The surface covered by this nanobody lay mostly on helices of a probable ribosomal RNA small subunit methyltransferase A from unclassified Candidatus Bathyarchaeota. A helix near the N-terminus and the loop after it offered hydrophobic side chains interspersed with charged ones, and a neighboring helix added aromatic, polar and basic groups.

Target sequence: MRERLTMDFKDVVQTLIRVGIISPKRRLGQYFMVDENILRRLVDYAYISNGDVVLEIGAGIGLLTKLLSEKAKTVYAVELDHKLVNYLKSRFPDGSNVKIVEGDFLKIGIKGFNKVVSNPPYAISTPMILKLIKEKPDIIVLTLQEEFARKLCAKPGDTEYGRLTVLTYLNYEVEIMEKIPREAFYPRSKVNSVAVRLKLKTHALDSVAFENAEKIVTKAFSLRNKTLNAFIKKTFPNMQLHYDPKIRVYQTPPEVFLEIAERFLRRQIDKN

Starting nanobody (VHH) sequence: EVQLVESGGGLVQAGGSLRLSCVASGIIVSTSILAWYRQPPGNERDWVATIYQEKLVYADSVKGRFTVSRDNAKNTLYLQMNSLEPEDTATYYCWDPFGIIWGQGTLVTVSS

Folding the sequences together gives this model.
């Protein structure tokens, strides 16, 4: 028996190029992770077990998909590119634990997954994360642009601190797991990448509370440079909330936005 | 589980011909990407040919001499090797680029 650990992902990519499934002209916006060790670590970071239903966004040529399928109960593999979908279906036929879903993740309604492990298109990072944190899987492991990941991990007062920082914090603990070299991608990445893990908090908000918080945080960050008290006065003139007069929206800890959101929601419930 | 079993190797004189077979299980040959590789004694594996649907692609070193075909009813891939040269001496493997598993291979020895 030959060693199972000697799979050469570069040979896989070359094979797909030779048969026209991958083309240099079609590479625009398509970056395939070809480092087996990194892909295996992505799976490890998510603690995948045989009870897990895993969502993969942007399955590509199926390298991560296969690694997930070896451990998970079920893998939903979402891919937009029709040629890649046809290839993936030939490798994961009906009856396997992999379900190939052709479509745009942002437009389709996949339910029933409890974990996410993906090397997704970077162009959809913000709306993808917003959709995922509302659906509240237990663990989300993604490759992301390093600059974008700093936004998720930003502290009050940081340049990167914003709406997505706060909303993610409300439901998830965020950890940067490792830096990913540009050479780990085919074609070679033009940007620095990191692996990021989001773990669902024990006190994550329910759907109603989260949607309420989302509205309030979105409005607050449209006034990023105003004082928190000015935002409150403009947005909630009948609420008697007063904070440090020097603190601005972008300097405000996420817990304070949660407090404001909770008071507003309670006020709406009491009017009924 | 995917299994690929190669056969048909042997000793042949230069200029001769051999046909190698690869019987597959756990995958469907007609819809899969499959490749032939060879490993000369003491050297690394070299790509020989790839088949996917109607596409056949060959390494320059074997183009015009080797032909890939398949029998869908037997779920078998073939490598027809003509005009063999001593440099074609190698263990020949069929390979599923997705399956991670190489077979045991079949040895071809081309004597001068």
């Amino acid at each position: 028996m030959r060693e199972r650990l000697t799979m050469d992902f570069k040979d896989v990519v070359q094979t797909l190029i030779r048969v026209g499934i991958i083309s240099p002209k079609r590479r625009l916006g398509q970056y395939f992770m070809v480092d087996e060790n990194i892909l295996r670590r992505l799976v490890d970071y998510a603690y995948i077990s045989n009870g897990d239903v895993v969502l993969e966004i942007g399955a590509g040529i199926g390298l991560l998909t296969k690694l997930l399928s070896e451990k998970a109960k079920t893998v939903y593999a979402v891919e937009l590119d029709h040629k890649l979908v046809n290839y993936l279906k030939s490798r994961f036929p009906d009856g396997s634990n992999v379900k190939i879903v052709e479509g745009d993740f942002l437009k389709i309604g996949i339910k029933g997954f409890n974990k996410v492990v993906s090397n997704p298109p970077y162009a959809i990072s913000t709306p993808m994360i917003l959709k995922l944190i509302k659906e509240k899987p237990d663990i989300i492991v993604l490759t992301l642009q390093e600059e974008f990941a700093r936004k998720l991990c930003a502290k009050p007062g940081d340049t990167e601190y914003g709406r997505l920082t706060v909303l993610t914090y409300l439901n998830y603990e965020v950890e940067i797991m490792e830096k990913i070299p540009r050479e780990a991608f085919y074609p070679r990445s033009k940007v620095n990448s990191v692996a990021v893990r989001l773990k669902l908090k024990t006190h994550a908000l329910d759907s109603v509370a989260f949607e309420n918080a989302e509205k309030i945080v979105t409005k607050a960050f449209s006034l990023r440079n105003k004082t928190l008290n000015a935002f409150i006065k403009k947005t909630f003139p009948n609420m008697q909330l007063h904070y440090d007069p020097k603190i601005r929206v972008y300097q405000t800890p996420p817990e304070v936005f949660l407090e404001i959101a909770e008071r507003f929601l309670r006020r709406q419930i009491d009017k009924n | 589980e995917v299994q690929l079993v190669e056969s048909g190797g042997g000793l042949v004189q230069a200029g001769g011909s051999l046909r190698l077979s690869c019987v597959a299980s756990g995958i469907i040959v007609s819809t899969s990407i499959l490749a032939w590789y060879r490993q000369p004694p003491g050297n690394e594996r070299d790509w020989v040919a790839t088949i996917y649907q109607e596409k056949l692609v060959y390494a320059d070193s074997v183009k015009g001499r080797f032909t890939v075909s398949r029998d869908n009813a037997k779920n078998t891939l073939y490598l027809q090797m003509n005009s063999l040269e001593p440099e074609d001496t190698a263990t020949y493997y069929c390979w599923d680029p997705f399956g991670i598993i190489w077979g045991q291979g079949t040895l071809v020895t081309v004597s001068s």

Residues are numbered sequentially along each chain, not by an antibody scheme. All structures and outcomes here were computed, so each verdict reflects a prediction about the interface and no laboratory measurement.

In the starting model, the binder's T50, Y52 and K55 in CDR2 gathered around target V19, while framework W47 rested on target R18 and I33 in CDR1 met target I21 and Y87. In CDR3, W95 and P97 lay along the target's N-terminal helix, D96 formed a salt bridge with target R91, and F98 contacted target G62, K66, R91 and F92. This design served as the current lead until a candidate improved on it.

The first candidate carried K55N in CDR2, replacing a lysine that lay against target V19. The edit was predicted to destabilize the complex and was not kept. No reliable binding arrangement emerged, so the new contacts were unknown. Lysine has a long hydrocarbon stem that can cover a valine, and the shorter, polar asparagine plausibly could not do the same.

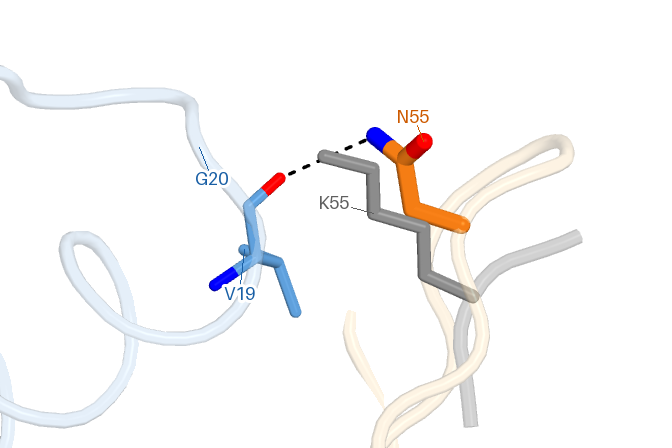
K55N is shown near target V19 and G20, with the old side chain in gray, the new one in orange and target residues in blue. These views use one predicted model apiece and draw its polar contacts as dashes; the text counts only contacts that most of the models share.

The next candidate combined K55N with I101F, changing both the lysine on target V19 and a CDR3 isoleucine that only grazed target R4. Together they were expected to reduce affinity, and both were dropped. The binder could not be placed with confidence. Since K55N had been unfavorable alone, this result said little about the phenylalanine.

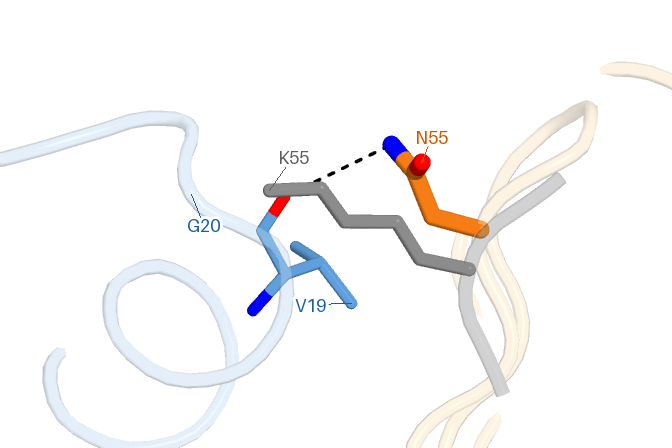
The K55N edit is drawn beside target V19 and G20.

I101F was then made alone, enlarging the side chain at that glancing contact with target R4. It too was predicted to destabilize the complex, leaving the current lead unchanged. The model was too uncertain to show what the ring touched. A rigid aromatic group may have fitted this edge poorly or disturbed CDR3, but the faint original contact did not explain the loss.

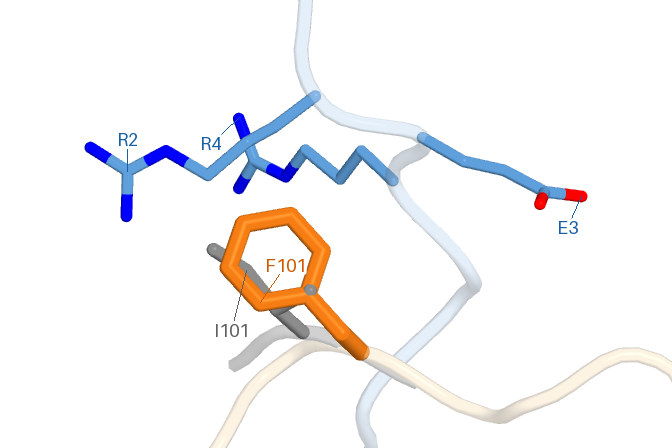
I101F appears with target R2, E3 and R4.

Y52K and P97G came together, replacing the CDR2 tyrosine that covered target V19 and I21 and the CDR3 proline that sat on target T15. The pair was expected to reduce affinity sharply and was discarded. No dependable structure of the complex resulted. Lysine would have brought a charge to a hydrophobic patch, while glycine would have removed packing surface and loosened the loop. Either or both could have been responsible.

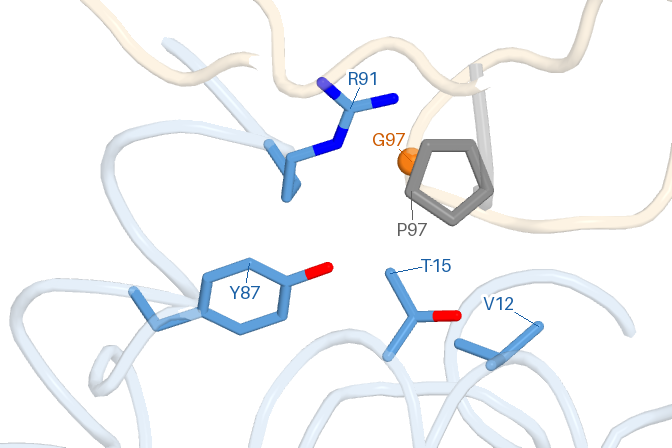
The P97G site is shown among target V12, T15, Y87 and R91.

Another candidate put acidic residues into CDR3 through P97D and G99E. The proline had rested on target T15, and the glycine had only brushed target K66 and R91. Predicted stability stayed about the same, so the starting design remained the current lead. D97 made a hydrogen bond to target Y87 and E99 a salt bridge to target K66, but the binder's I33 lost its contact with target Y87, as did F98 with target G62. The new polar interactions may only have repaid the lost packing and the cost of taking water away from the carboxylates.

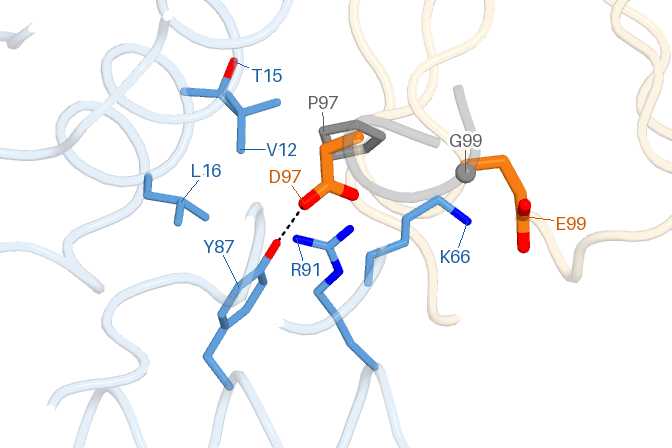
P97D and G99E are shown with target V12, T15, L16, K66, Y87 and R91.

In CDR1, I33Y replaced the isoleucine that nestled against target I21 and Y87. This was predicted to destabilize the complex severely, and the isoleucine stayed. The modelling gave no trustworthy position for the binder. A likely reading is that the space between those target residues suited a compact aliphatic group and could not take a longer ring with a polar tip.

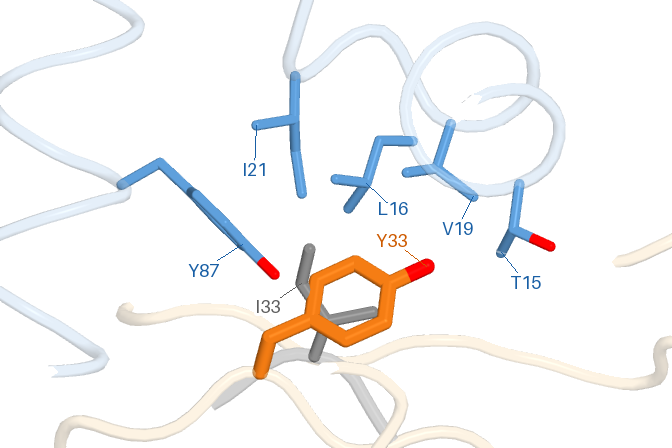
I33Y is drawn with target T15, L16, V19, I21 and Y87.

Y52L and K55F made CDR2 more hydrophobic where the tyrosine had contacted target V19 and I21 and the lysine had contacted target V19. The expected result was a large reduction in affinity, and neither edit was retained. Without a credible model of the complex, new contacts could not be read, and the pairing left the individual effects unresolved. Greater hydrophobicity was apparently not enough for this patch, where side-chain shape and polar ends may also have mattered.

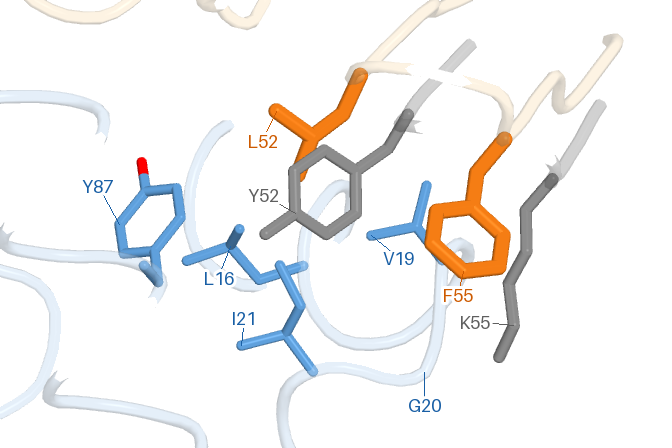
Y52L and K55F appear alongside target L16, V19, G20, I21 and Y87.

G99N added a small amide side chain at the CDR3 glycine that skimmed target K66 and R91. It was predicted to stabilize the complex, and this candidate became the current lead. N99 itself still made only marginal contact with the same residues. Elsewhere, the binder's I100 gained packing on target D8, F98 lost its contact with target G62, and the binder's R45 came near the like-charged target R4. These mixed changes did not clearly explain the gain, which may have come from a small adjustment of the loop.

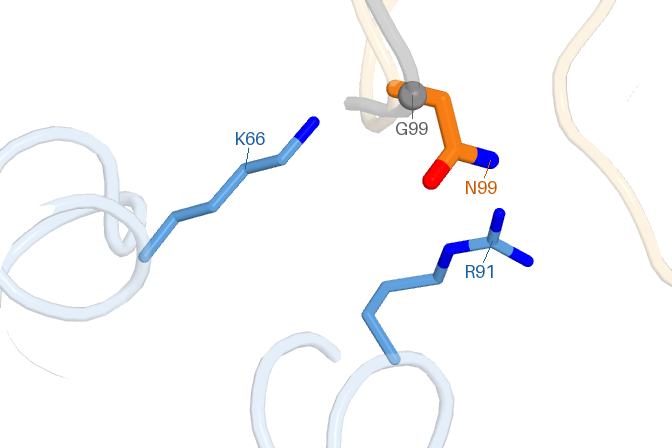
G99N is shown next to target K66 and R91.

On that background, N99T exchanged the asparagine at the fringe of target K66 and R91 for threonine. The edit was expected to reduce affinity greatly, so N99 was carried forward. T99 had no consistent contact with the target, and the binder shifted, losing the packing of I100 on target D8. Its R45 also moved away from target R4, but that did not rescue the candidate. Glycine and asparagine readily adopt turn conformations that β-branched threonine disfavors, so backbone strain was a plausible cause. Glutamate, tolerated here earlier as part of a pair, also lacks that branch.

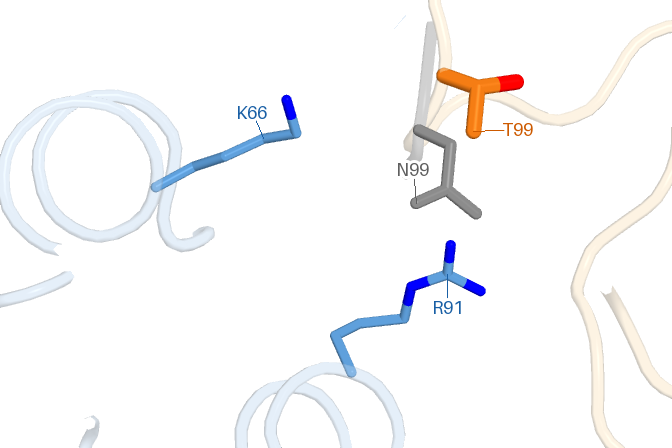
N99T is drawn with target K66 and R91.

P97V changed the CDR3 proline, which in the current lead lay against target V12 and T15. Valine was predicted to stabilize the complex and joined N99 in the new current lead. It contacted the same target residues. Next door, the binder's F98 gained a backbone hydrogen bond to target R91 while giving up packing on target R91 and F92, and the salt bridge from D96 to target R91 disappeared. Valine probably preserved a compact nonpolar contact with the helix while freeing the backbone from the proline ring. Losing a salt bridge was evidently compatible with a better prediction.

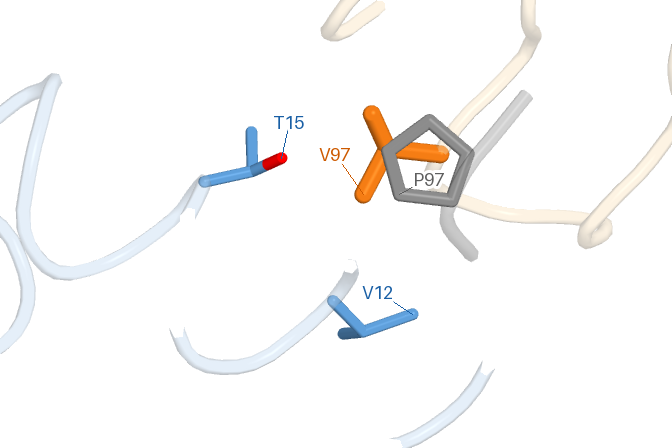
P97V is shown against target V12 and T15.

Q53K introduced a positive charge at a CDR2 glutamine that had no persistent contact with the target. Expected affinity was essentially unchanged, and the edit was not adopted. The lysine found no regular partner either, which suggested that this position faced solvent and could accept either long polar side chain.

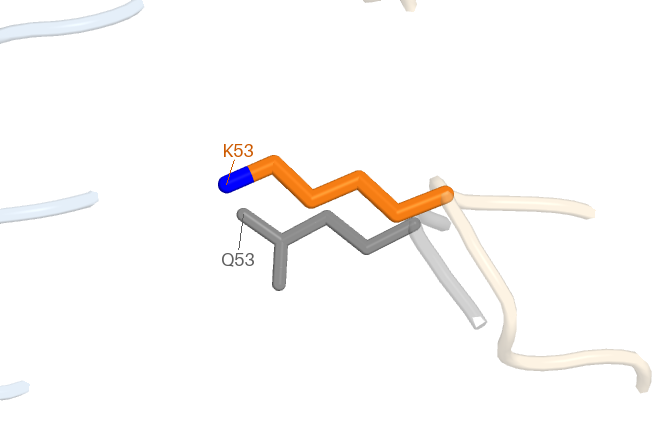
Q53K is shown with no target residue near enough to be drawn.

W95I removed the large CDR3 indole that lay over target D11 and V12. This candidate was predicted to destabilize the complex and was set aside. I95 contacted target M7 instead, and the binder's F98 regained packing on target R91. Those contacts apparently did not make up for uncovering part of the helix, as isoleucine offered neither the broad face of tryptophan nor a polar group for the aspartate.

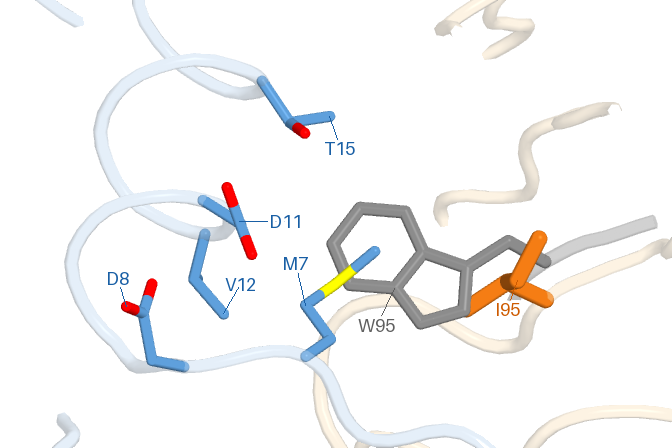
W95I appears with target M7, D8, D11, V12 and T15.

W95K replaced the same tryptophan on target D11 and V12 with a long, positively charged side chain. It was predicted neither to stabilize nor to destabilize the complex appreciably, and W95 was retained. K95 formed a salt bridge with target D11, and the binder settled into a different position. It gained hydrogen bonds from Y37 to target D11 and from Y52 to target S90, plus a backbone hydrogen bond between T31 and target R91. Meanwhile F98 lost its packing on target Y87 and its backbone bond to target R91. Charge pairing and the rearranged contacts seemed to compensate for the missing indole in a way that isoleucine had not.

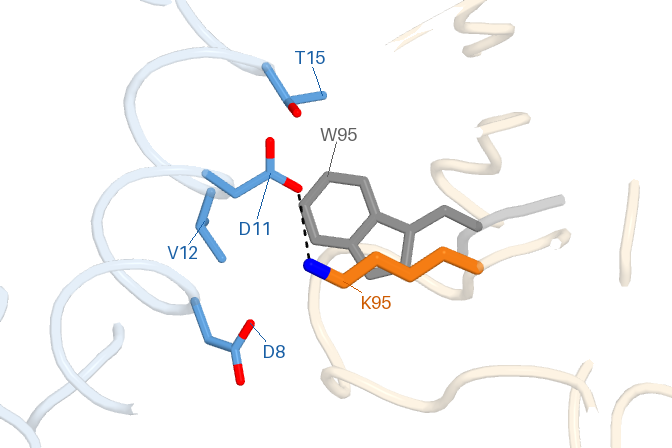
W95K is drawn beside target D8, D11, V12 and T15.

Back in CDR2, T50L enlarged a threonine that touched target V19. Leucine was expected to reduce affinity, and the current lead stood. L50 reached target T15 and R18 as well as V19, and the binder's I33 also gained contact with target V19, so the contacts alone did not account for the decline. The larger side chain may have crowded the helix, or the threonine may have helped support its own strand.

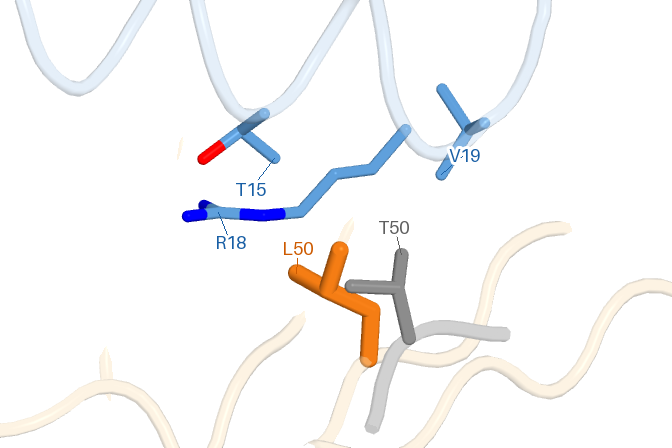
T50L is shown with target T15, R18 and V19.

V57E placed an acid at a CDR2 valine that made only slight contact with target R18. The predicted stability of the complex hardly moved, and valine was kept. E57 lay more fully against the arginine, but no salt bridge appeared. At what was probably an exposed rim, bringing opposite charges close may have offered little over leaving them in water.

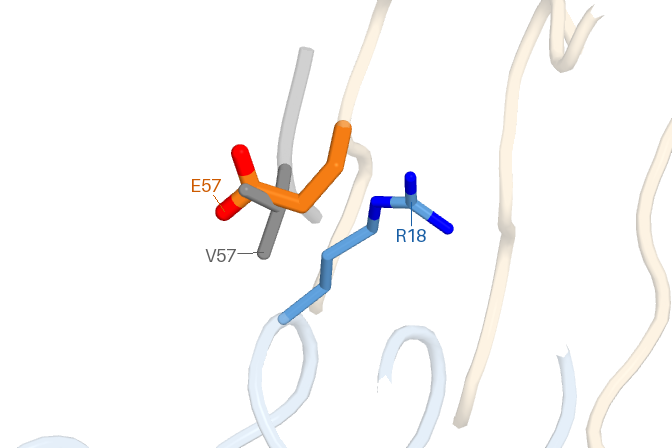
V57E appears next to target R18.

T50Y put an aromatic ring in place of the small threonine on target V19. It was predicted to destabilize the complex strongly and was rejected. No convincing bound arrangement was found. Taken with the leucine result, this suggested limited room at binder position 50, with the penalty growing as the side chain grew.

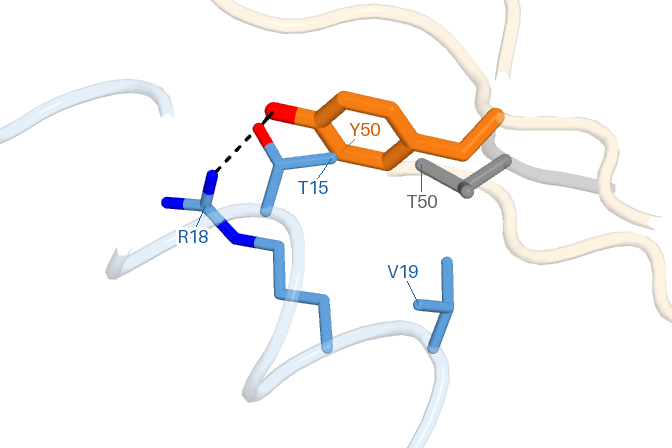
T50Y is drawn with target T15, R18 and V19.

S32N and F98Q were made together. The CDR1 serine had no lasting contact with the target, whereas the CDR3 phenylalanine rested on target Y87 and S90 and had a backbone hydrogen bond to target R91. The pair was expected to enhance affinity, and both edits entered the current lead. Q98 kept the backbone bond, lay against target Y87 and R91, and added a hydrogen bond to target S90. Framework W102 gained packing on target D8, while N32 remained without a steady partner. Glutamine plausibly suited this partly polar surface because it could both pack and hydrogen bond. Neither edit was tested alone, however, so an indirect contribution from N32 remained possible.

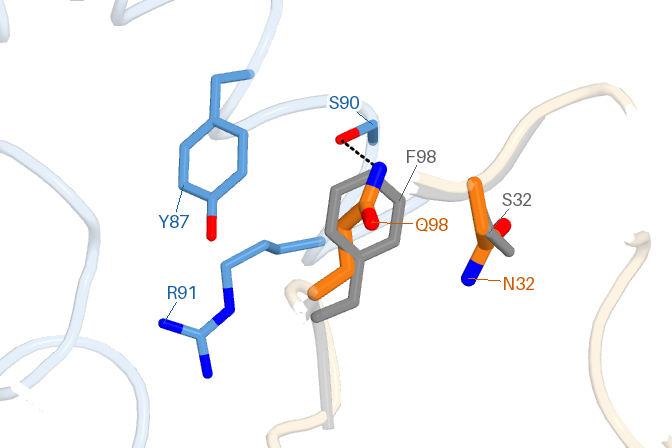
F98Q and S32N are shown with target Y87, S90 and R91.

The best design overall carried S32N, P97V, F98Q and G99N. Together these edits were predicted to stabilize the complex greatly relative to the start, and the interface was modelled with confidence.

Final nanobody sequence: EVQLVESGGGLVQAGGSLRLSCVASGIIVSTNILAWYRQPPGNERDWVATIYQEKLVYADSVKGRFTVSRDNAKNTLYLQMNSLEPEDTATYYCWDVQNIIWGQGTLVTVSS

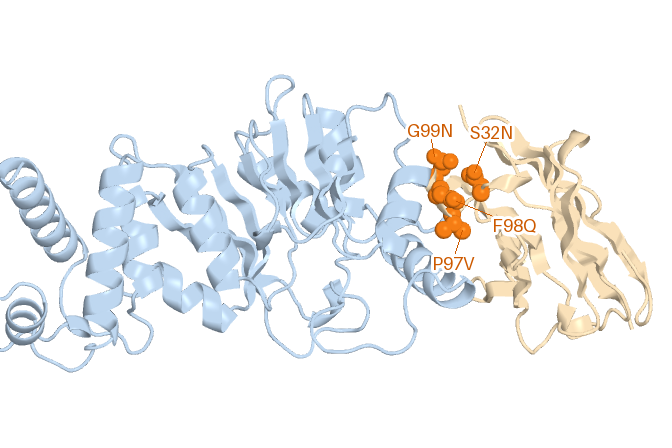
The whole final complex is shown with the target in pale blue, the binder in pale orange and the side chains that differ from the start as orange spheres.

The predictions favored a binder whose CDR3 covered the target's N-terminal helix with nonpolar side chains: W95 on target D11 and V12, a compact V97 on target V12 and T15, and I100 on target D8, F9 and V12. Lysine was an even trade at binder position 95, while isoleucine fell short. Toward target Y87, S90 and R91, they favored a hydrogen-bonding glutamine at position 98, tested only alongside N32, followed by asparagine at 99. Framework aromatics completed the surface, with Y37 on target D11, W47 on target R18, and W102 both packing against and hydrogen bonding to target D8.

Around target V19 and I21, the predictions favored keeping the starting residues: an aliphatic I33, which ended up against target Y87, a small T50, and a long K55 that lay on target V19 and hydrogen bonded to its backbone. The aromatic Y52 also stayed, although it had been changed only in paired edits. The changes to avoid were added bulk at binder positions 33, 50 and 101, shortening K55 to asparagine, and threonine at 99. New charges at positions 53 and 57, or at 97 and 99 together, brought no predicted benefit.